User: A loop proline lies against two binder helices at this site on a bacterial cupin type-2 domain-containing protein. What does the surface around it want from an 89-residue minibinder?

Target: MSKVSSCLPGNLFQNIPDTLPDELFQELLSGDQFKVERIVSRGHTTPSGEWYDQDWDEWVLLLTGAAKLRIEYKKELMELSPGDYLHIPAHQRHRVEWTDPDQNSVWLAIHFKP

Starting binder: MEEKVEKVLKEHLEKKFQAFLKSGPNATTPVDFRRPFSVMFQEAIEESKAELGEEYAPVRTQEFLLELFEKQLAIHYKRYLAWKKRAEQ

A model of the two together, with the target as the first chain:
Amino acid sequence: MSKVSSCLPGNLFQNIPDTLPDELFQELLSGDQFKVERIVSRGHTTPSGEWYDQDWDEWVLLLTGAAKLRIEYKKELMELSPGDYLHIPAHQRHRVEWTDPDQNSVWLAIHFKP
Amino acid sequence: MEEKVEKVLKEHLEKKFQAFLKSGPNATTPVDFRRPFSVMFQEAIEESKAELGEEYAPVRTQEFLLELFEKQLAIHYKRYLAWKKRAEQ
């Protein structure tokens, strides 16, 4: 069960733990057809040889930090800066190649049924 | 003490893991399991901080938590695979 307190503001840059043993995933809101989450990275990458392959579409926006994503079968690495967004269709294999280890990279991700 | 914090954290993690299994997960790759495990582990950290208060402070190094995370991830992934195999029978 995910929820955000009704009619109360939140802030994607607050309440980030000082220590992140892995990427931090926090569901902010969900319904039958979608999920909204905050993701925080700090030097975390997808383990070698592994790929995300998700049932739902994902629209992801980088708000702070820096990252490099690889989309399977695309030759060029996708470098992201704050303000950049990307639509990753369902089952499009992708992986995080690099996230800036010197600062938090804060993402907003929206997952939705295709 | 690190031993007390680790014990409390593992107790919270166990509760989260059992709830995860009851939800009927169908992760098929290590990364598919790693993601929900990262959520469970971070929640267990937060609940441990709330339970222990000032006693939590002695184990605040990043190195301790990174090592514990990787160790517990490996353990729980094996438990998950065993659970999934039994659920498929």
């Amino acid at each position: 069960m995910s929820k955000v307190s009704s009619c109360l503001p939140g802030n994607l840059f607050q309440n980030i733990p000082d220590t992140l043993p892995d990427e931090l995933f926090q569901e902010l809101l969900s319904g039958d057809q979608f999920k909204v989450e905050r993701i925080v990275s700090r030097g975390h990458t997808t383990p070698s040889g592994e790929w995300y392959d998700q049932d739902w579409d994902e629209w992801v926006l980088l708000l702070t930090g820096a990252a490099k994503l690889r989309i399977e079968y695309k030759k060029e690495l996708m470098e992201l800066s704050p303000g950049d967004y990307l639509h990753i269709p369902a089952h499009q294999r992708h992986r995080v190649e690099w996230t800036d280890p010197d600062q938090n990279s804060v993402w907003l991700a929206i997952h939705f049924k295709p | 003490m690190e031993e007390k914090v680790e014990k409390v954290l593992k107790e919270h993690l166990e509760k989260k893991f059992q709830a995860f299994l009851k939800s009927g997960p169908n992760a098929t790759t290590p990364v598919d399991f790693r993601r929900p495990f990262s959520v469970m582990f971070q929640e267990a950290i937060e609940e441990s901080k709330a339970e222990l208060g000032e006693e939590y402070a002695p184990v605040r190094t990043q190195e301790f938590l990174l090592e514990l995370f990787e160790k517990q991830l490996a353990i729980h992934y094996k438990r998950y695979l065993a659970w999934k195999k039994r659920a498929e029978q």

Advisor: Every structure and binding outcome here is computed, and none is measured. Each mutant is compared with the parent, the best design up to that point.

User: Binder Gln42, on helix 2, rests against target Leu24. What does p.Gln42Met do?

Advisor: Predicted binding is weaker, so the parent stays. The mutant has no reliable docked position, leaving no contacts to explain why.

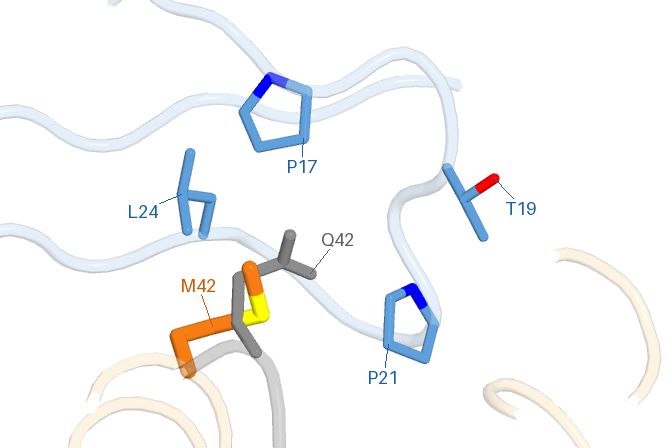
The p.Gln42Met edit, old side chain in gray and new in orange, with target residues including Pro21 and Leu24 in blue. Throughout, dashed lines are the polar contacts of just the one model drawn; only those that persist from model to model count as bonds in the text.

User: And p.Gln42His, at that same contact?

Advisor: The calculation favors it, and it becomes the parent. His42 keeps target Leu24, adds Pro21 and Asp22, and hydrogen-bonds to the Asp22 backbone. A compact polar ring seems to suit this loop, offering both a flat face and a bonding partner.

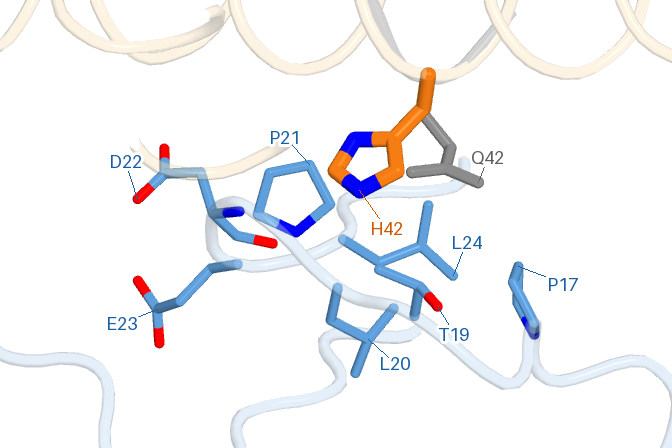
The p.Gln42His edit beside target Pro21, Asp22 and Leu24.

User: Binder Arg34, on helix 2, forms a salt bridge with target Asp22 and leans on Pro47, while Leu66, on binder helix 3, grazes target Pro21. What about p.Arg34Met with p.Leu66Phe?

Advisor: The pair is a large predicted loss, with no dependable pose. Removing the salt bridge is a plausible cause, but the two effects cannot be separated.

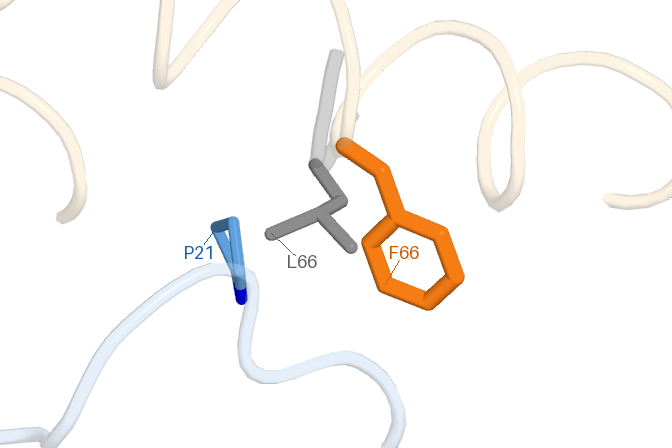
The p.Leu66Phe edit overlaid on the parent's pose, near target Pro21.

User: Thr28, in a binder loop, has no lasting contact, and Val31, on helix 2, touches target Tyr52. How do p.Thr28Asn and p.Val31Ala fare together?

Advisor: They are predicted to strengthen binding, and both carry forward. Asn28 hydrogen-bonds to target Asp55 and the Asp53 backbone, while Ala31 still meets target Tyr52. Binder Asn26, Thr29 and Asp32 also gain hydrogen bonds to this target loop, though binder Ser38 loses one to target Asp22. The smaller alanine may let the loops settle together, but neither edit is tested alone.

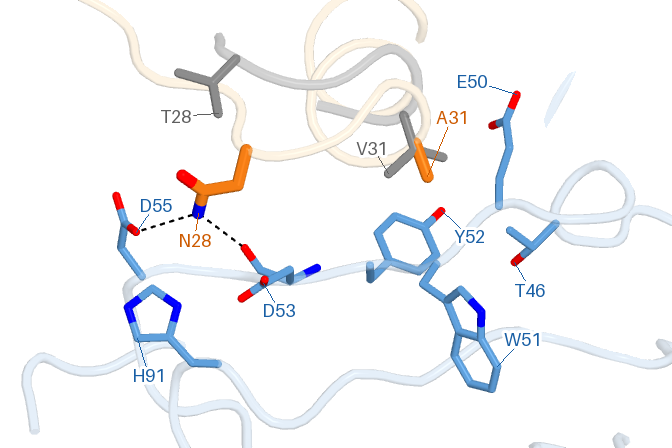
The p.Thr28Asn and p.Val31Ala edits with target Trp51, Tyr52, Asp53 and Asp55.

User: Binder Leu66 now sits against target Pro21. What follows from p.Leu66Val?

Advisor: Predicted binding is stronger, making this the parent. Val66 touches the same proline, so the contacts do not explain the gain.

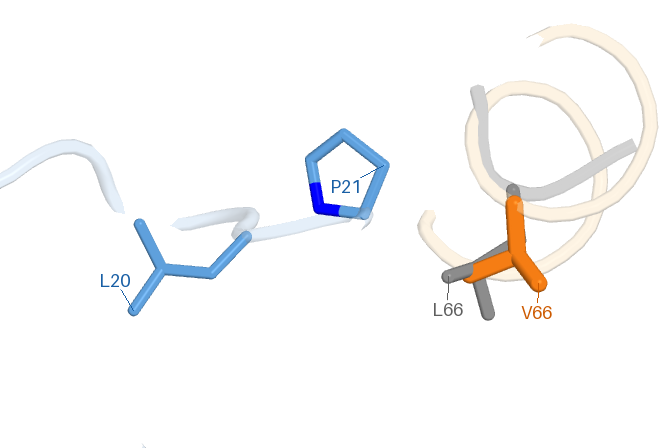
The p.Leu66Val edit near target Leu20 and Pro21.

User: Binder Val39, on helix 2, contacts Phe25 on a target strand. What of p.Val39Arg?

Advisor: It is a predicted gain and is kept. Arg39 stays on Phe25, and binder Arg35 gains contact with target Tyr52, although binder His42 and Ile45 lose some packing. A longer side chain may cover the aromatic ring better while its charged tip stays in water.

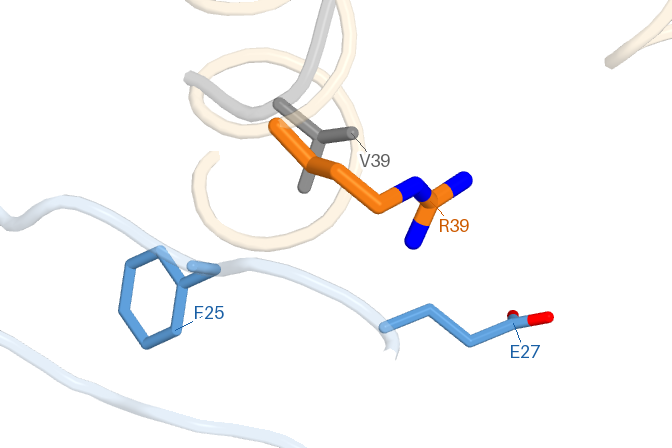
The p.Val39Arg edit with target Phe25 and Glu27.

User: Binder Ala31 lies against target Tyr52. How does p.Ala31Lys compare?

Advisor: The calculation strongly disfavors it. Lys31 touches target Thr46 as well as Tyr52, but binder Arg34 leaves target Pro47. The long side chain probably crowds this loop.

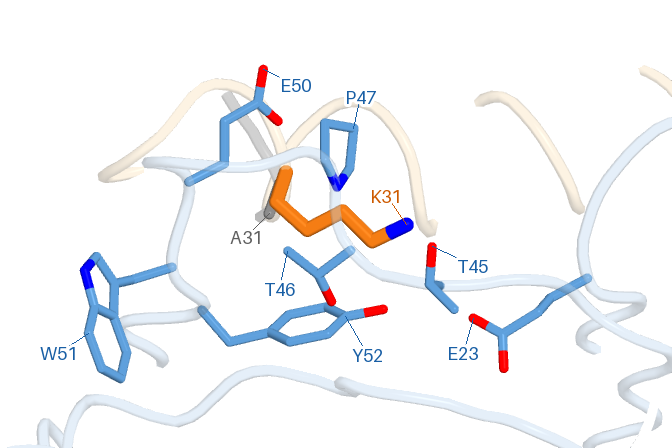
The p.Ala31Lys edit among target Thr46, Pro47 and Tyr52.

User: Binder Asn28 bonds to target Asp53 and Asp55, and binder Phe41, on helix 2, touches target Pro21. What happens with p.Asn28Glu plus p.Phe41Tyr?

Advisor: Predicted binding is much weaker. Glu28 loses the hydrogen bonds and puts negative charge near target Asp55, while Tyr41 keeps the proline contact. Binder Gln62 and Leu65 also lose contacts. The glutamate looks the likelier cause, though the tyrosine may contribute.

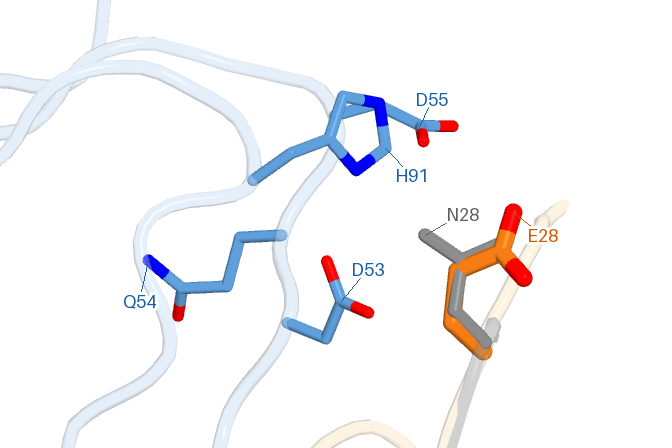
The p.Asn28Glu edit beside target Asp53 and Asp55.

User: On helix 2, binder Arg35 forms salt bridges with target Glu37 and Glu58, hydrogen-bonds to Gln54 and His111, and touches Phe25 and Tyr52. Binder Glu46 only brushes target Pro17. What about p.Arg35Trp with p.Glu46Leu?

Advisor: Together they are predicted to weaken binding greatly. Trp35 meets target Phe25 and hydrogen-bonds to Glu37, while Leu46 holds no persistent contact. Binder Arg39 gains a salt bridge to target Glu27, but a neutral ring probably cannot replace Arg35 in its acidic pocket.

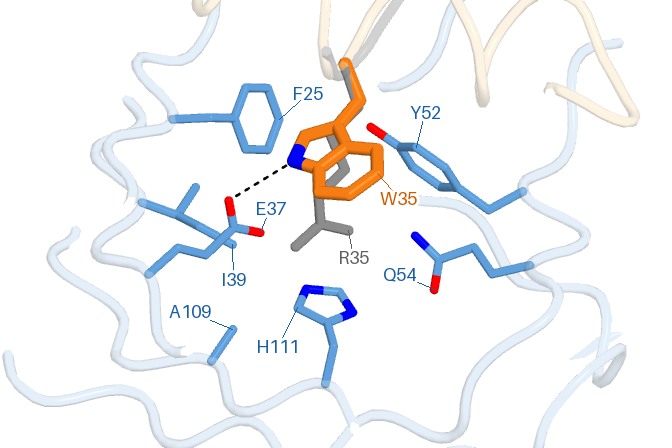
The p.Arg35Trp edit with target Phe25, Glu37, Gln54 and His111.

User: Binder Leu65, on helix 3, rests on target Pro21. And p.Leu65Thr?

Advisor: That is a predicted loss. Thr65 touches target Thr19 and Pro21, and binder Ser38 loses a hydrogen bond to target Asp22 that the current parent makes. Leucine's larger nonpolar surface may suit the proline better.

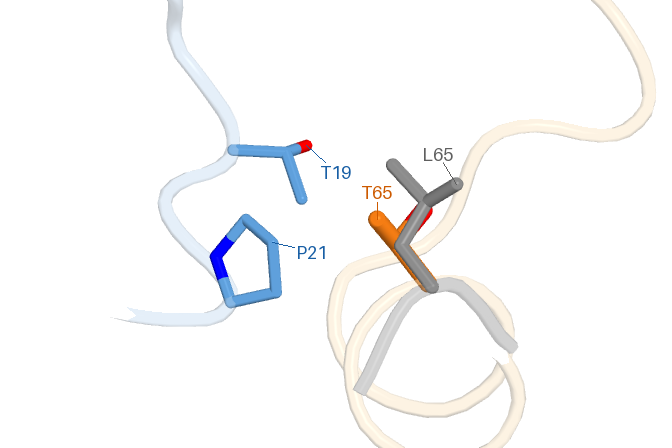
The p.Leu65Thr edit near target Thr19 and Pro21.

User: Back at binder Ala31, against target Tyr52, what does p.Ala31Thr do?

Advisor: Predicted binding is about the same, so alanine stays. Thr31 adds contacts with target Thr46 and Trp51 and a hydrogen bond to Glu50. It seems small enough to fit, but extra contacts need not bring a benefit.

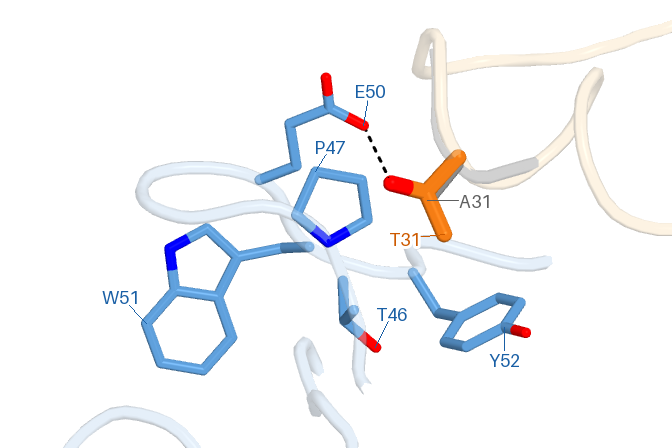
The p.Ala31Thr edit among target Thr46, Glu50, Trp51 and Tyr52.

User: Binder His42 now touches target Pro21 and Leu24. How does p.His42Trp fare?

Advisor: It is disfavored by the calculation. Trp42 keeps target Leu24 but trades Pro21 for Pro17, suggesting that the larger ring cannot sit where histidine does.

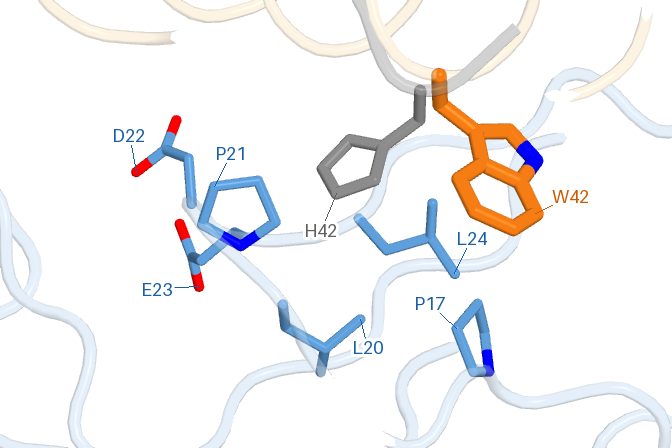
The p.His42Trp edit with target Pro17, Pro21 and Leu24.

User: Binder Arg39 lies on target Phe25, and His76, on binder helix 3, has no regular contact. What about p.Arg39Glu with p.His76Tyr?

Advisor: Predicted binding is essentially unchanged, and the parent stays. Tyr76 remains out of steady contact. Glu39 keeps target Phe25, bonds to the Glu27 backbone and pairs with target Lys35, but sits near the negative charges of target Glu27 and Glu37. These effects may cancel, or reach may matter more here than charge.

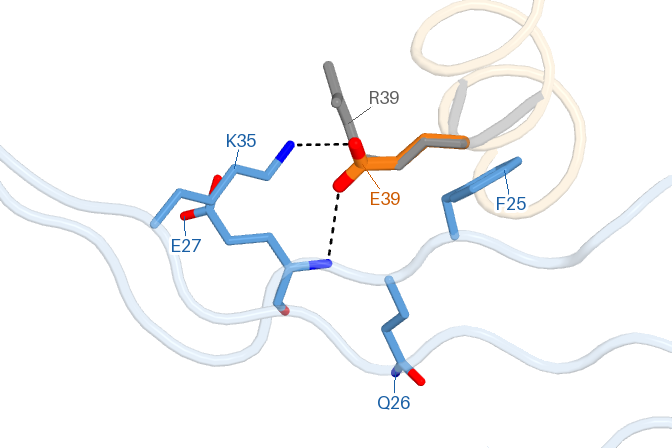
The p.Arg39Glu edit beside target Phe25, Glu27 and Lys35.

User: Given binder Asn28's hydrogen bonds to target Asp55 and the Asp53 backbone, what comes of p.Asn28Asp?

Advisor: It brings a large predicted loss. The bonds vanish, and Asp28 faces both target aspartates. Because the shape hardly changes, the likely cause is swapping a hydrogen-bond donor for a repelling charge.

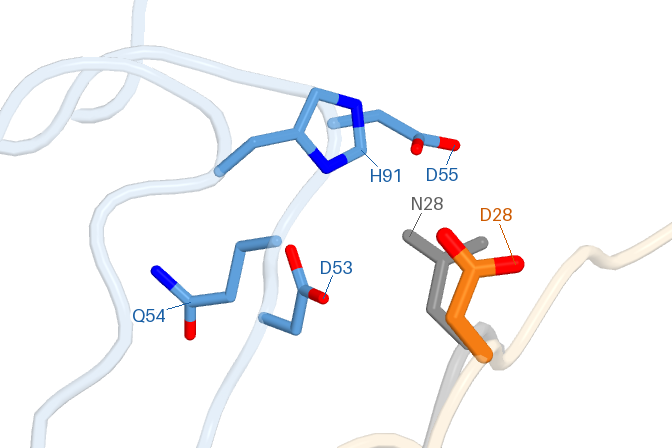
The p.Asn28Asp edit near target Asp53 and Asp55.

User: Binder Arg34 still pairs with target Asp22 and touches Pro47. What does p.Arg34Leu do?

Advisor: Predicted binding is far weaker, and no trustworthy pose emerges. This single edit shows that the arginine matters to the prediction, probably through its salt bridge, which neither leucine nor methionine can form.

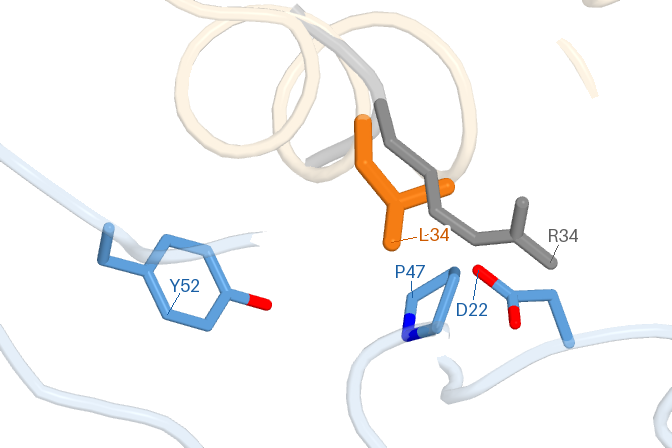
The p.Arg34Leu edit overlaid on the parent's pose, with target Asp22, Pro47 and Tyr52.

User: And p.Ala31Leu, where the binder's alanine meets target Tyr52?

Advisor: It is predicted to weaken binding sharply. Leu31 touches target Thr46, Glu50, Trp51 and Tyr52, but binder Asn26 loses target Asp55 and binder Asn28 loses target Asp53. As with lysine, bulk here appears to displace neighboring contacts.

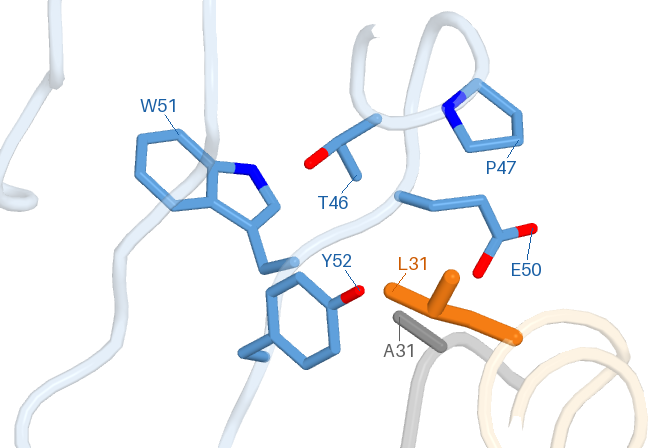
The p.Ala31Leu edit among target Thr46, Glu50, Trp51 and Tyr52.

User: Binder Asp32, on helix 2, touches target Tyr52 and Asp53 and bonds to the latter's backbone, while binder Arg35 occupies the acidic pocket. What about p.Asp32Thr with p.Arg35Ser?

Advisor: This mutant is heavily disfavored by the calculation. Thr32 keeps only the backbone bond, Ser35 keeps only target Phe25, and binder Ser38 loses target Asp22. The missing arginine network probably dominates, though neither mutant at position 35 isolates it.

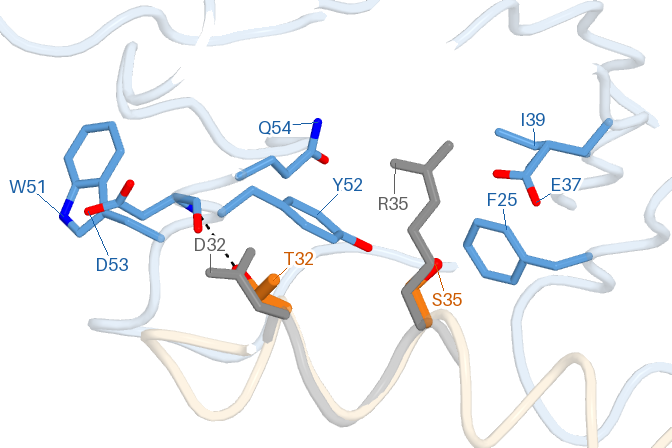
The p.Asp32Thr and p.Arg35Ser edits with target Phe25, Glu37, Tyr52 and Asp53.

User: Binder Gln62, on helix 3, hydrogen-bonds to the backbone of target Leu20. How does p.Gln62Leu compare?

Advisor: There is little predicted change, so glutamine stays. Leu62 touches target Thr19 instead, and binder Phe69 loses target Pro21. The hydrogen bond seems replaceable.

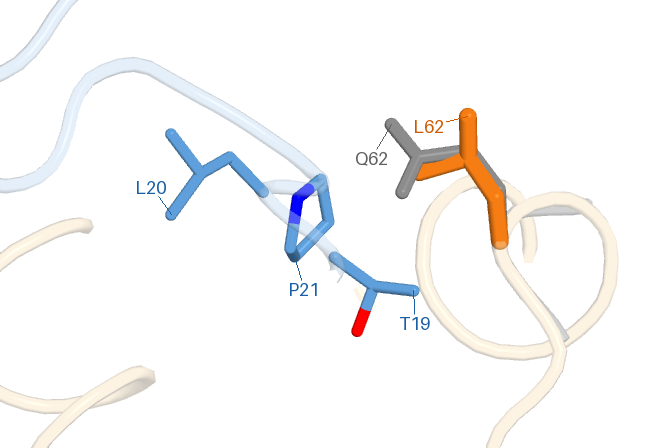
The p.Gln62Leu edit near target Thr19, Leu20 and Pro21.

User: Which design ranks best overall?

Advisor: It is the parent carrying p.Thr28Asn, p.Val31Ala, p.Val39Arg, p.Gln42His and p.Leu66Val. Its predicted binding is far stronger than the starting binder's, and its interface is modelled with confidence.

Final binder: MEEKVEKVLKEHLEKKFQAFLKSGPNANTPADFRRPFSRMFHEAIEESKAELGEEYAPVRTQEFLVELFEKQLAIHYKRYLAWKKRAEQ

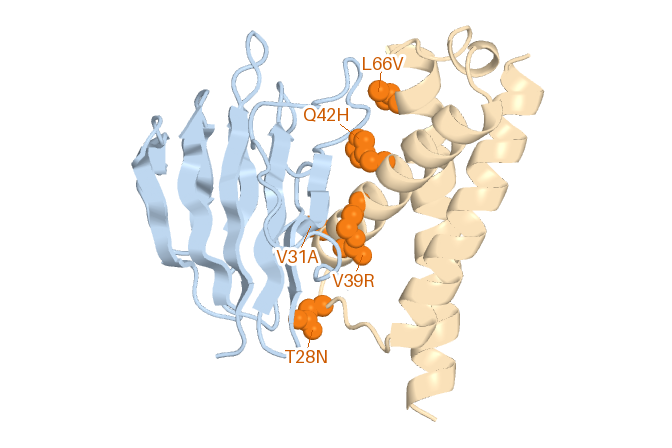
The final complex, target in pale blue and binder in pale orange, with side chains that differ from the start as orange spheres.

User: So what does this target want from a binder?

Advisor: The predictions favor arginines at binder positions 34 and 35, the first pairing with target Asp22 and the second with target Glu37 and Glu58. Along the target loop from Trp51 to Asp55, they favor a neutral hydrogen-bond donor, asparagine, at binder position 28 and a small residue, alanine or threonine, at 31.

Around target Pro21, the favored binder places His42 alongside nonpolar Phe41, Leu65, Val66 and Phe69. Over target Phe25, binder position 39 appears to accept a long side chain of either charge, and position 62 takes glutamine or leucine.

On the binder, the calculation argues against negative charge at 28, lysine or leucine at 31, methionine or tryptophan at 42, threonine at 65, and giving up Arg34 or, probably, Arg35.